The starting design was an 82-residue minibinder with three helices, modelled against a bacterial leucine--tRNA ligase.

Target sequence: MEVKGVYRFLEKTSSFFDTASQSQINAEHTQNFAETQNNAEQAQNDAEMEATRGHSLRRSEATGKGMTSGSAEENKSLLSLLHKTIKGVTKDIEKLKFNTAISKLMIFINTATASRSQNIAEMEKIMEKFLILLSPFAPFLAEKLWQQLGHQDSIFDQQWPKYNSDLIKDELITMVIQINGKVRDNVQVPVDITKKEAHKLAISREKIKKWTTGQEIKKVIFVKGRLVNIVMK

Starting binder sequence: MEEKSIEELNAEFKKLIEEVKKEKISKKEKKKKILSLLYYFSYKFGSFFNENLDFEKNKKEKEEKKEKRKAFFEKKILKLVL

Co-folded model of the target and the binder:
């Protein structure tokens, strides 16, 4: 990791808190929290509040019944990355790999910045844990940003975050299993499954054994994240 | 201005911690030395982040915060390193 990359990390982190969260949150907290409480009671009909939240919550609510796959998937992805980062940074500290821990924190903030999260309250909770992870490496910045989130206590009064292993499970996808180009089965697999793992899993499926028993496999075609095709003949 | 890379700084940090762990001294003395190293290297990593490192200014302004930071390292981080 280069020193210049670390300085860019600080600038992105500071800019994220100064630009996206503080000024927008302060203006919206003053008006929107008062209006949101009133609007929650009267305003099943409040189009202005729905329009304001619509860029983030509308995507979540719109897909919530049919699957909040767009916004919910983005929120789950960032929350999963947070818990992976908690686990990885903690292990890196235990192994005396502060440089690697800092790299993981840089990856996290870059992803968070690109994510355009729609749930401000959840984002604040995520960033609180990020700041605690950051604090051993940038204690003055972490304390400053902690106070900018509205906390009056010190970040150094906080507990070290614990990861939730349920939140860091690999994302599952449906992998299609083909025999000679024709779909014969599908199975839920990790998104990062390798060709070797996919082949082993595919030939272990009962539906696939019917086609492979007594046959010579000539070729295995693997399309990452989509399918494995077992060619016989 | 020749700055150490973060990798070089980390290698120095790791070497010093491992040397303290091998010393023939009490567990209490090991903890004190390792805590001092943690505190020192947190400061060194902080300098890479363009934090204001004017020790005199930081000393005067934030004694209560220094005590909280030391306690955090002792109670939360030291256990991870030991």

Binder helix 1 lay along target L96 to N99, helix 2 and the following loop covered target I102 and P136 to F140, and helix 3 reached target F156 to W160. All structures and effects described here came from computation, not experiment.

## Candidate 1

E3->A, F13->N and L80->F were tried together. E3 had no steady contact, F13 touched target L96 and F98, and L80 sat against target T90, I93, E94 and W160. Binding was predicted to weaken sharply, and no reliable pose emerged. Polarity at 13 or bulk at 80 may have spoiled hydrophobic packing.

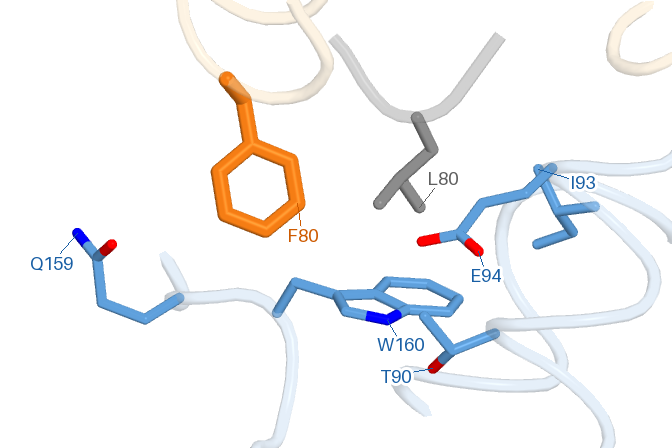
L80->F laid onto the earlier pose near target T90, I93, E94 and W160, with the old side chain gray, the new orange and target residues blue. Each close-up shows one of several predicted models, with close polar atoms joined by dashes; only those that persist from model to model count as bonds in the text.

## Candidate 2

Next came E7->T, K14->R and K68->E. E7 hydrogen-bonded to the target's M1 backbone, K14 touched target L96, and K68 formed a salt bridge with target D157. The changes were predicted to weaken binding. The pose shifted, T7 lost the hydrogen bond, and R14 kept its contact. E68 faced D157 with like charge, suggesting repulsion.

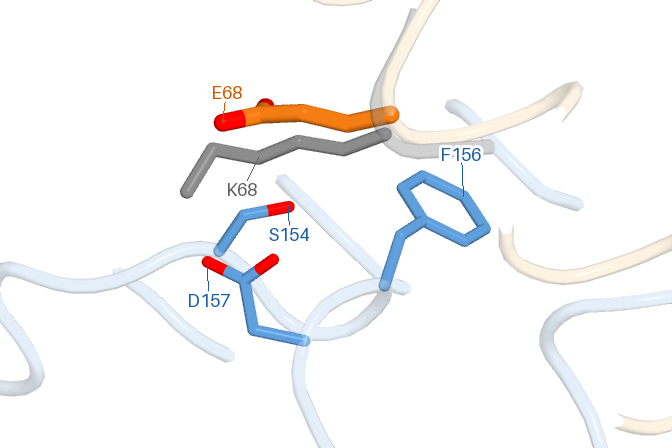
K68->E near target S154, F156 and D157, with the old binder laid onto the new pose.

## Candidate 3

F48->L altered a residue that grazed target V6, while L80->P replaced the leucine against target I93 and W160. A large weakening of binding was predicted, with no dependable pose. Proline lacks a backbone NH and may have distorted helix 3.

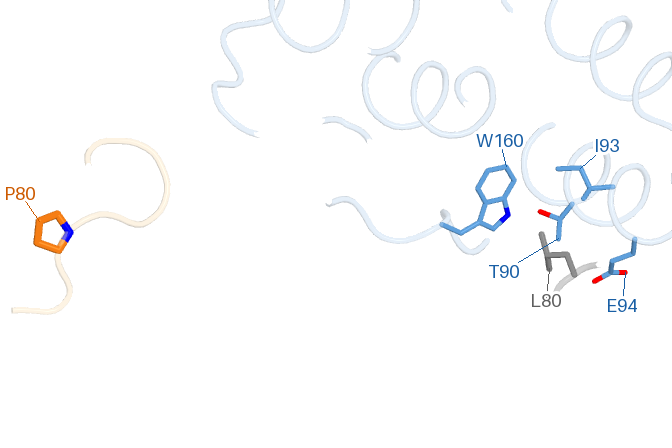
L80->P laid onto the earlier pose beside target T90, I93, E94 and W160.

## Candidate 4

G46->S stood alone, at a glycine whose backbone hydrogen-bonded to that of target F137. It was predicted to strengthen binding and became the current lead. Serine kept the bond, so its benefit may lie in stiffening helix 2 or adding a little packing near target P139.

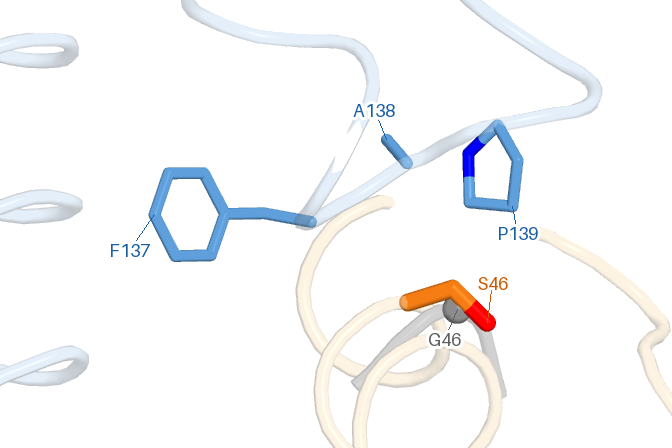
G46->S beside target F137, A138 and P139.

## Candidate 5

This candidate combined F48->A, F49->L and E51->D. F48 brushed target V3, F49 nestled among target V6, I102, F137 and neighbours, and E51 hydrogen-bonded to the target backbone at F140 and L141. The set was predicted to strengthen binding and was carried forward. A48 remained marginal, L49 kept much of the hydrophobic packing, and D51 retained the bonds, with the latter two touching target L10. Shorter side chains perhaps fitted more comfortably.

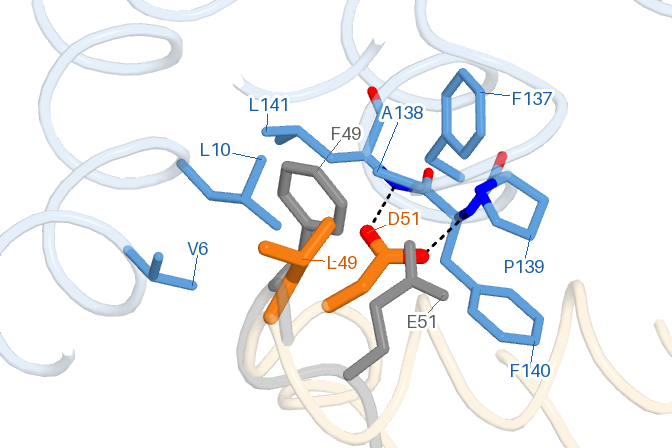
F49->L and E51->D among target V6, L10 and F137 to L141.

## Candidate 6

M1->S changed a residue with no lasting contact, and K65->M replaced a salt-bridge partner of target E143. Predicted binding strengthened, making this the current lead. S1 stayed free, while M65 lay against target P139, F140, E143 and F156. Covering that largely nonpolar patch probably outweighed the lost charge pair.

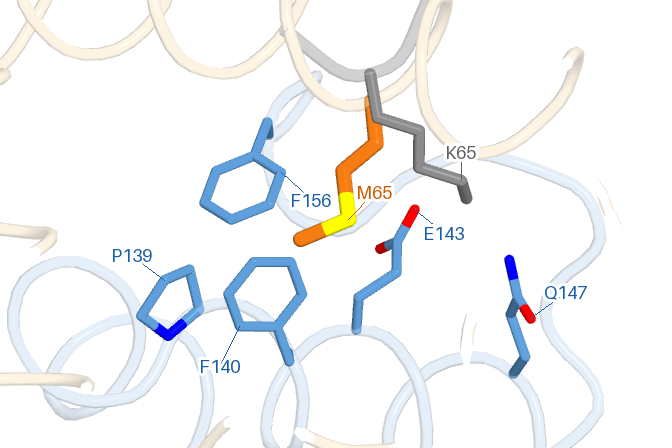
K65->M near target P139, F140, E143 and F156.

## Candidate 7

F45->L, S46->N and L49->S all fell in helix 2. F45 touched target F98 and I102, S46 met target F137 and P139, and L49 contacted target L10, I102 and F137. Together they were predicted to weaken binding greatly. L45 left F98, N46 left P139, and S49 only skimmed the target. Lost hydrophobic burial was a likely cause.

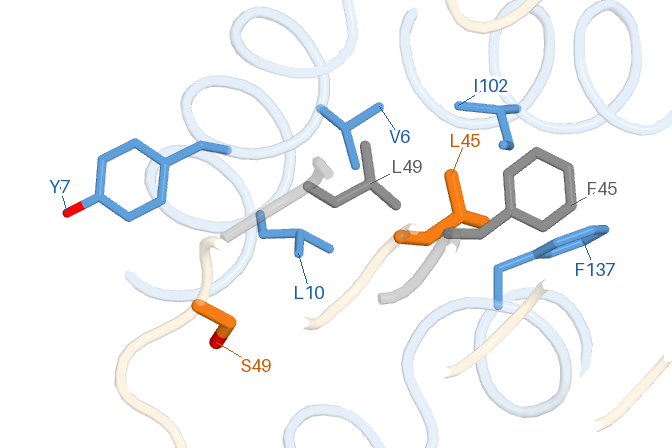
L49->S and F45->L near target L10, I102 and F137, with the old binder laid onto the new pose.

## Candidate 8

R69->I replaced an arginine resting on target P139 and F156. Predicted binding was essentially unchanged, and the current lead stayed. I69 kept both contacts and added target F140, though binder F13 and M65 lost some packing. Arginine's carbon chain probably mattered more than its charge.

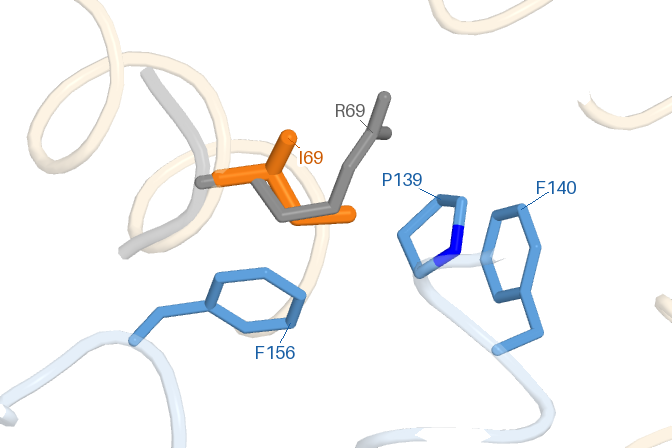
R69->I against target P139, F140 and F156.

## Candidate 9

F13->Y, F55->I and F72->L replaced phenylalanines that touched, respectively, target L96 and F98, target F140, and target F156 and W160. Binding was predicted to weaken severely. I55 still met F140, but Y13 disengaged and L72 lost W160. The S46 backbone bond and K68's bridge to target D157 also disappeared, suggesting a broadly disturbed fit.

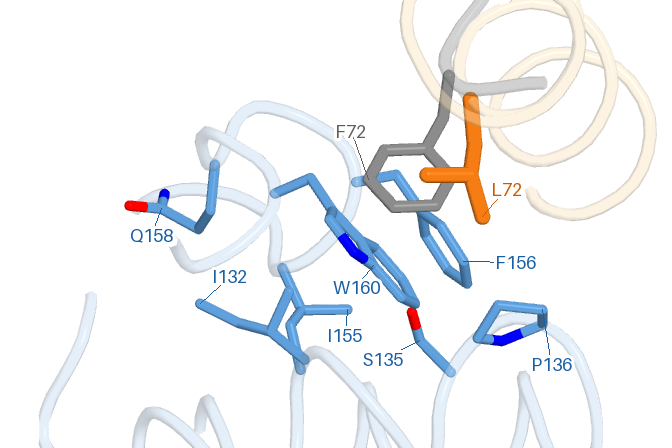
F72->L near target P136, F156 and W160.

## Candidate 10

Here the changes were I6->L, S42->Q and F55->K. I6 touched target N99 and I102, S42 hydrogen-bonded to the target's P136 backbone, and F55 leaned on target F140. The prediction was for weakened binding. L6 traded N99 for target V6, and K55 lost contact. Q42 kept its bond, but its length may have displaced binder S46, which lost its hold on target F137 and P139.

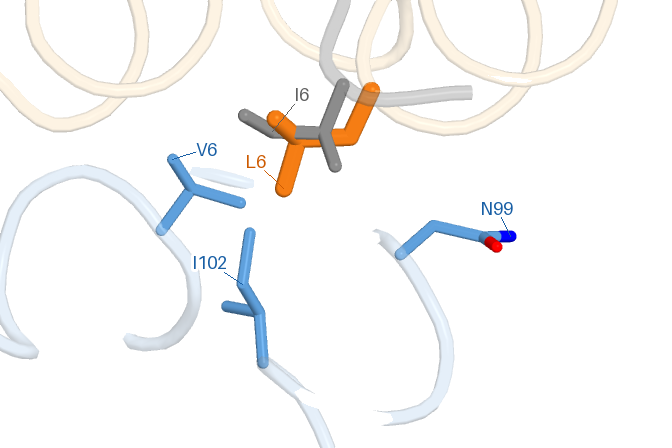
I6->L near target V6, N99 and I102.

## Candidate 11

E7->L, S46->Q and D51->K were combined. E7 lightly touched target N99, S46 bonded to the target's F137 backbone, and D51 to its F140 and L141 backbone. These were predicted to weaken binding markedly. L7 stayed peripheral, Q46 bonded to F140 instead, and K51 merely grazed target V3. Lysine's side chain cannot accept hydrogen bonds from backbone NH groups, which plausibly cost the loop its anchor.

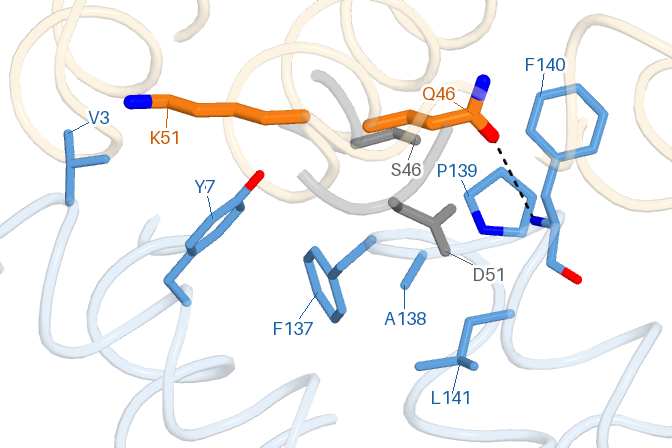
S46->Q and D51->K near target V3 and F137 to L141.

## Candidate 12

F13->M changed the residue on target L96 and F98, and L53->K one on target F140 and L141. The pair was predicted to strengthen binding and became the current lead. M13 kept only F98 and K53 only F140, while binder F55 gained target E143 and K144. These contacts did not clearly explain the improvement.

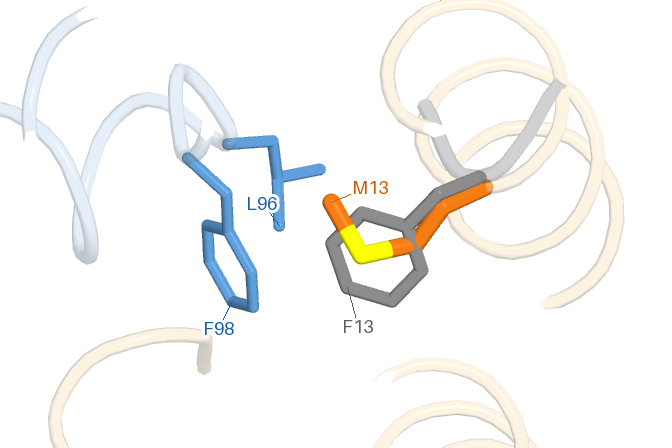
F13->M beside target L96 and F98.

## Candidate 13

I6->V, N52->K and L80->N followed. I6 met target N99 and I102, N52 brushed target F140 and K144, and L80 covered target T90, I93, E94 and W160. Binding was predicted to weaken. Binder V6 exchanged N99 for target V6, K52 remained marginal, and N80 kept only E94. Asparagine probably suited that hydrophobic patch poorly.

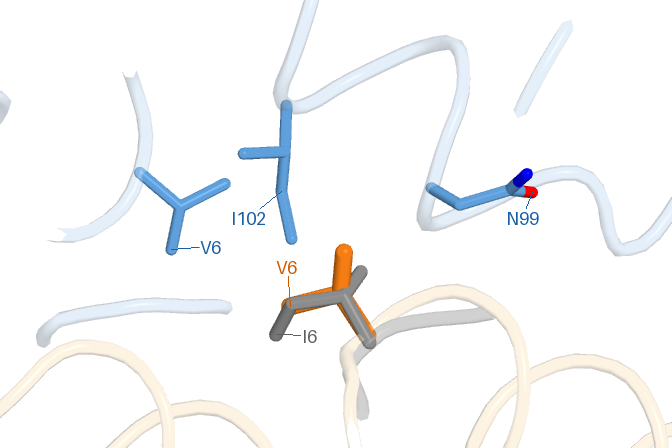
Binder I6->V near target V6, N99 and I102.

## Candidate 14

S42->N and S46->W replaced the serines bonded to the target backbone at P136 and F137. Predicted binding weakened substantially. N42 kept its bond, whereas W46 lay on target A138 and P139 without one, and binder F45, D51 and K53 lost contacts. Tryptophan was probably too large for so close an approach.

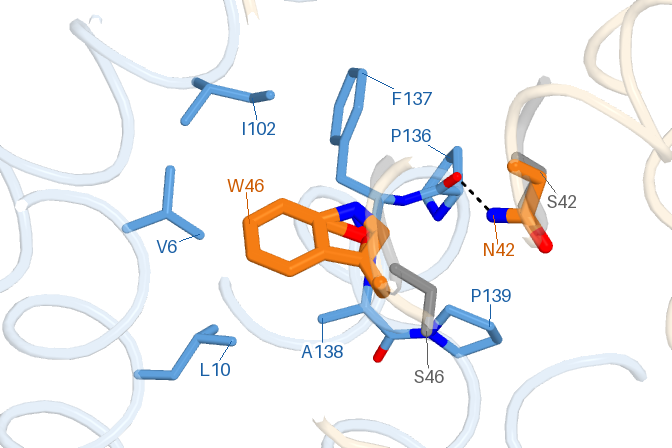
S46->W and S42->N near target P136 to P139.

## Candidate 15

This candidate carried E3->A, S42->G and E56->Q. E3 had no stable contact, S42 bonded to target P136, and E56 touched target F140. Binding was predicted to stay about level, and the changes were not kept. A3 and Q56 were free, G42 lost the bond, and binder Y43 reached F140. The lost interactions seemed dispensable or compensated.

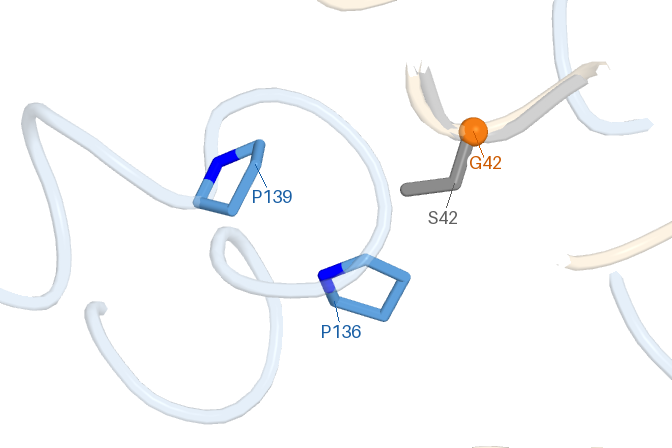
S42->G beside target P136 and P139.

## Candidate 16

N50->V altered a residue skimming target Y7 and L10, and K76->V one hydrogen-bonded to the target's Q158 backbone. With little predicted effect on binding, the current lead remained. V50 stayed marginal, while V76 met target W160, perhaps offsetting the lost bond.

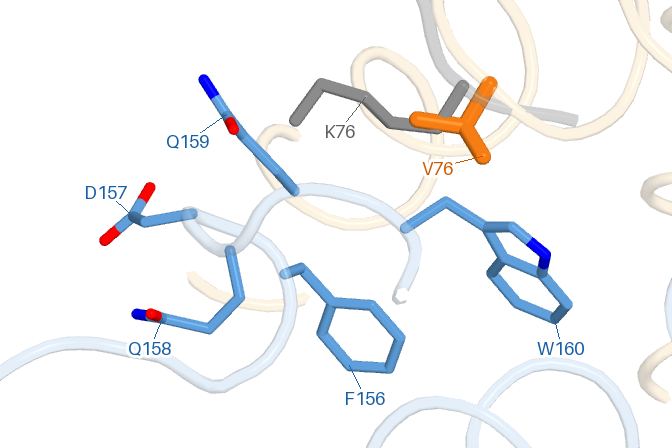
K76->V near target Q158, Q159 and W160.

## Candidate 17

E3->L, E7->L and N10->W were made together. E3 had no regular partner, E7 bonded to the target's M1 backbone, and N10 hydrogen-bonded to the target backbone at L96, F98 and N99. They were predicted to weaken binding drastically. L3 reached target V3, L7 lost its bond, and W10 lay on target F98, N99 and I102. That packing apparently could not replace asparagine's hydrogen bonds.

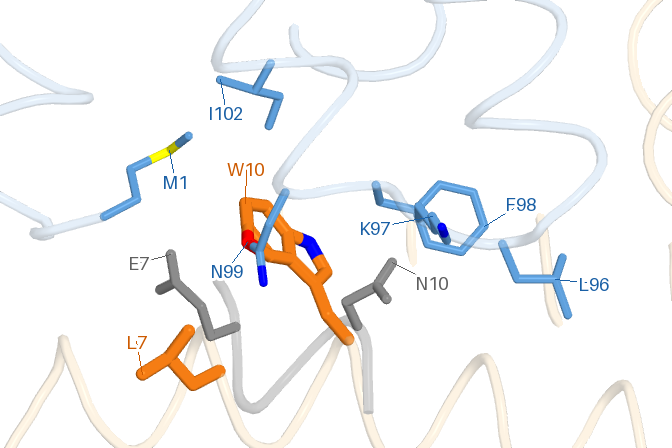
N10->W and E7->L near target M1, L96 to N99 and I102.

## The final design

Candidate 12 was the best overall, with a confidently modelled interface and far stronger predicted binding than the start. It carried M1->S, F13->M, G46->S, F48->A, F49->L, E51->D, L53->K and K65->M.

Final binder sequence: SEEKSIEELNAEMKKLIEEVKKEKISKKEKKKKILSLLYYFSYKFSSALNDNKDFEKNKKEKEEMKEKRKAFFEKKILKLVL

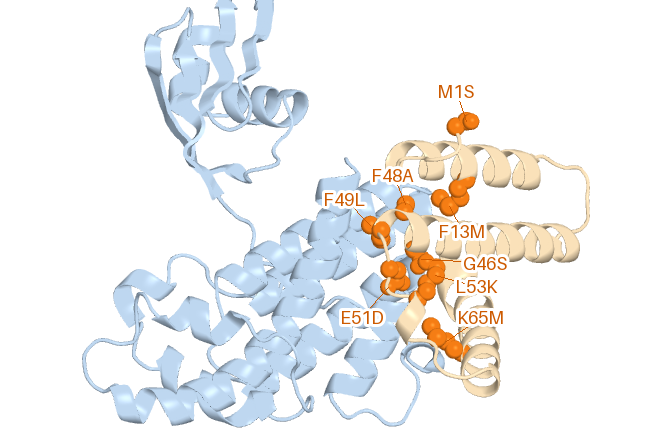
The final complex, with the target pale blue, the binder pale orange and the changed side chains as orange spheres.

Most changes came in groups, so individual preferences remain inferences. The predictions favored polar anchors on the target backbone: binder N10 at L96 to N99, a small serine at 46 against F137, and an acidic residue at 51 against F140 and L141.

Around these anchors, they favored nonpolar side chains: M13 and F45 on target F98, L49 on target L10, I102 and F137, M65 on target P139 and F140, and F72 and L80 on target W160. Binder K68 complemented target D157, while positions 69 and 76 tolerated nonpolar replacements.

The predictions argued against bulk at binder 10 or 46, a side chain larger than serine at 42, lysine at 51, acid at 68, asparagine or tyrosine at 13, serine at 49, and phenylalanine, proline or asparagine at 80.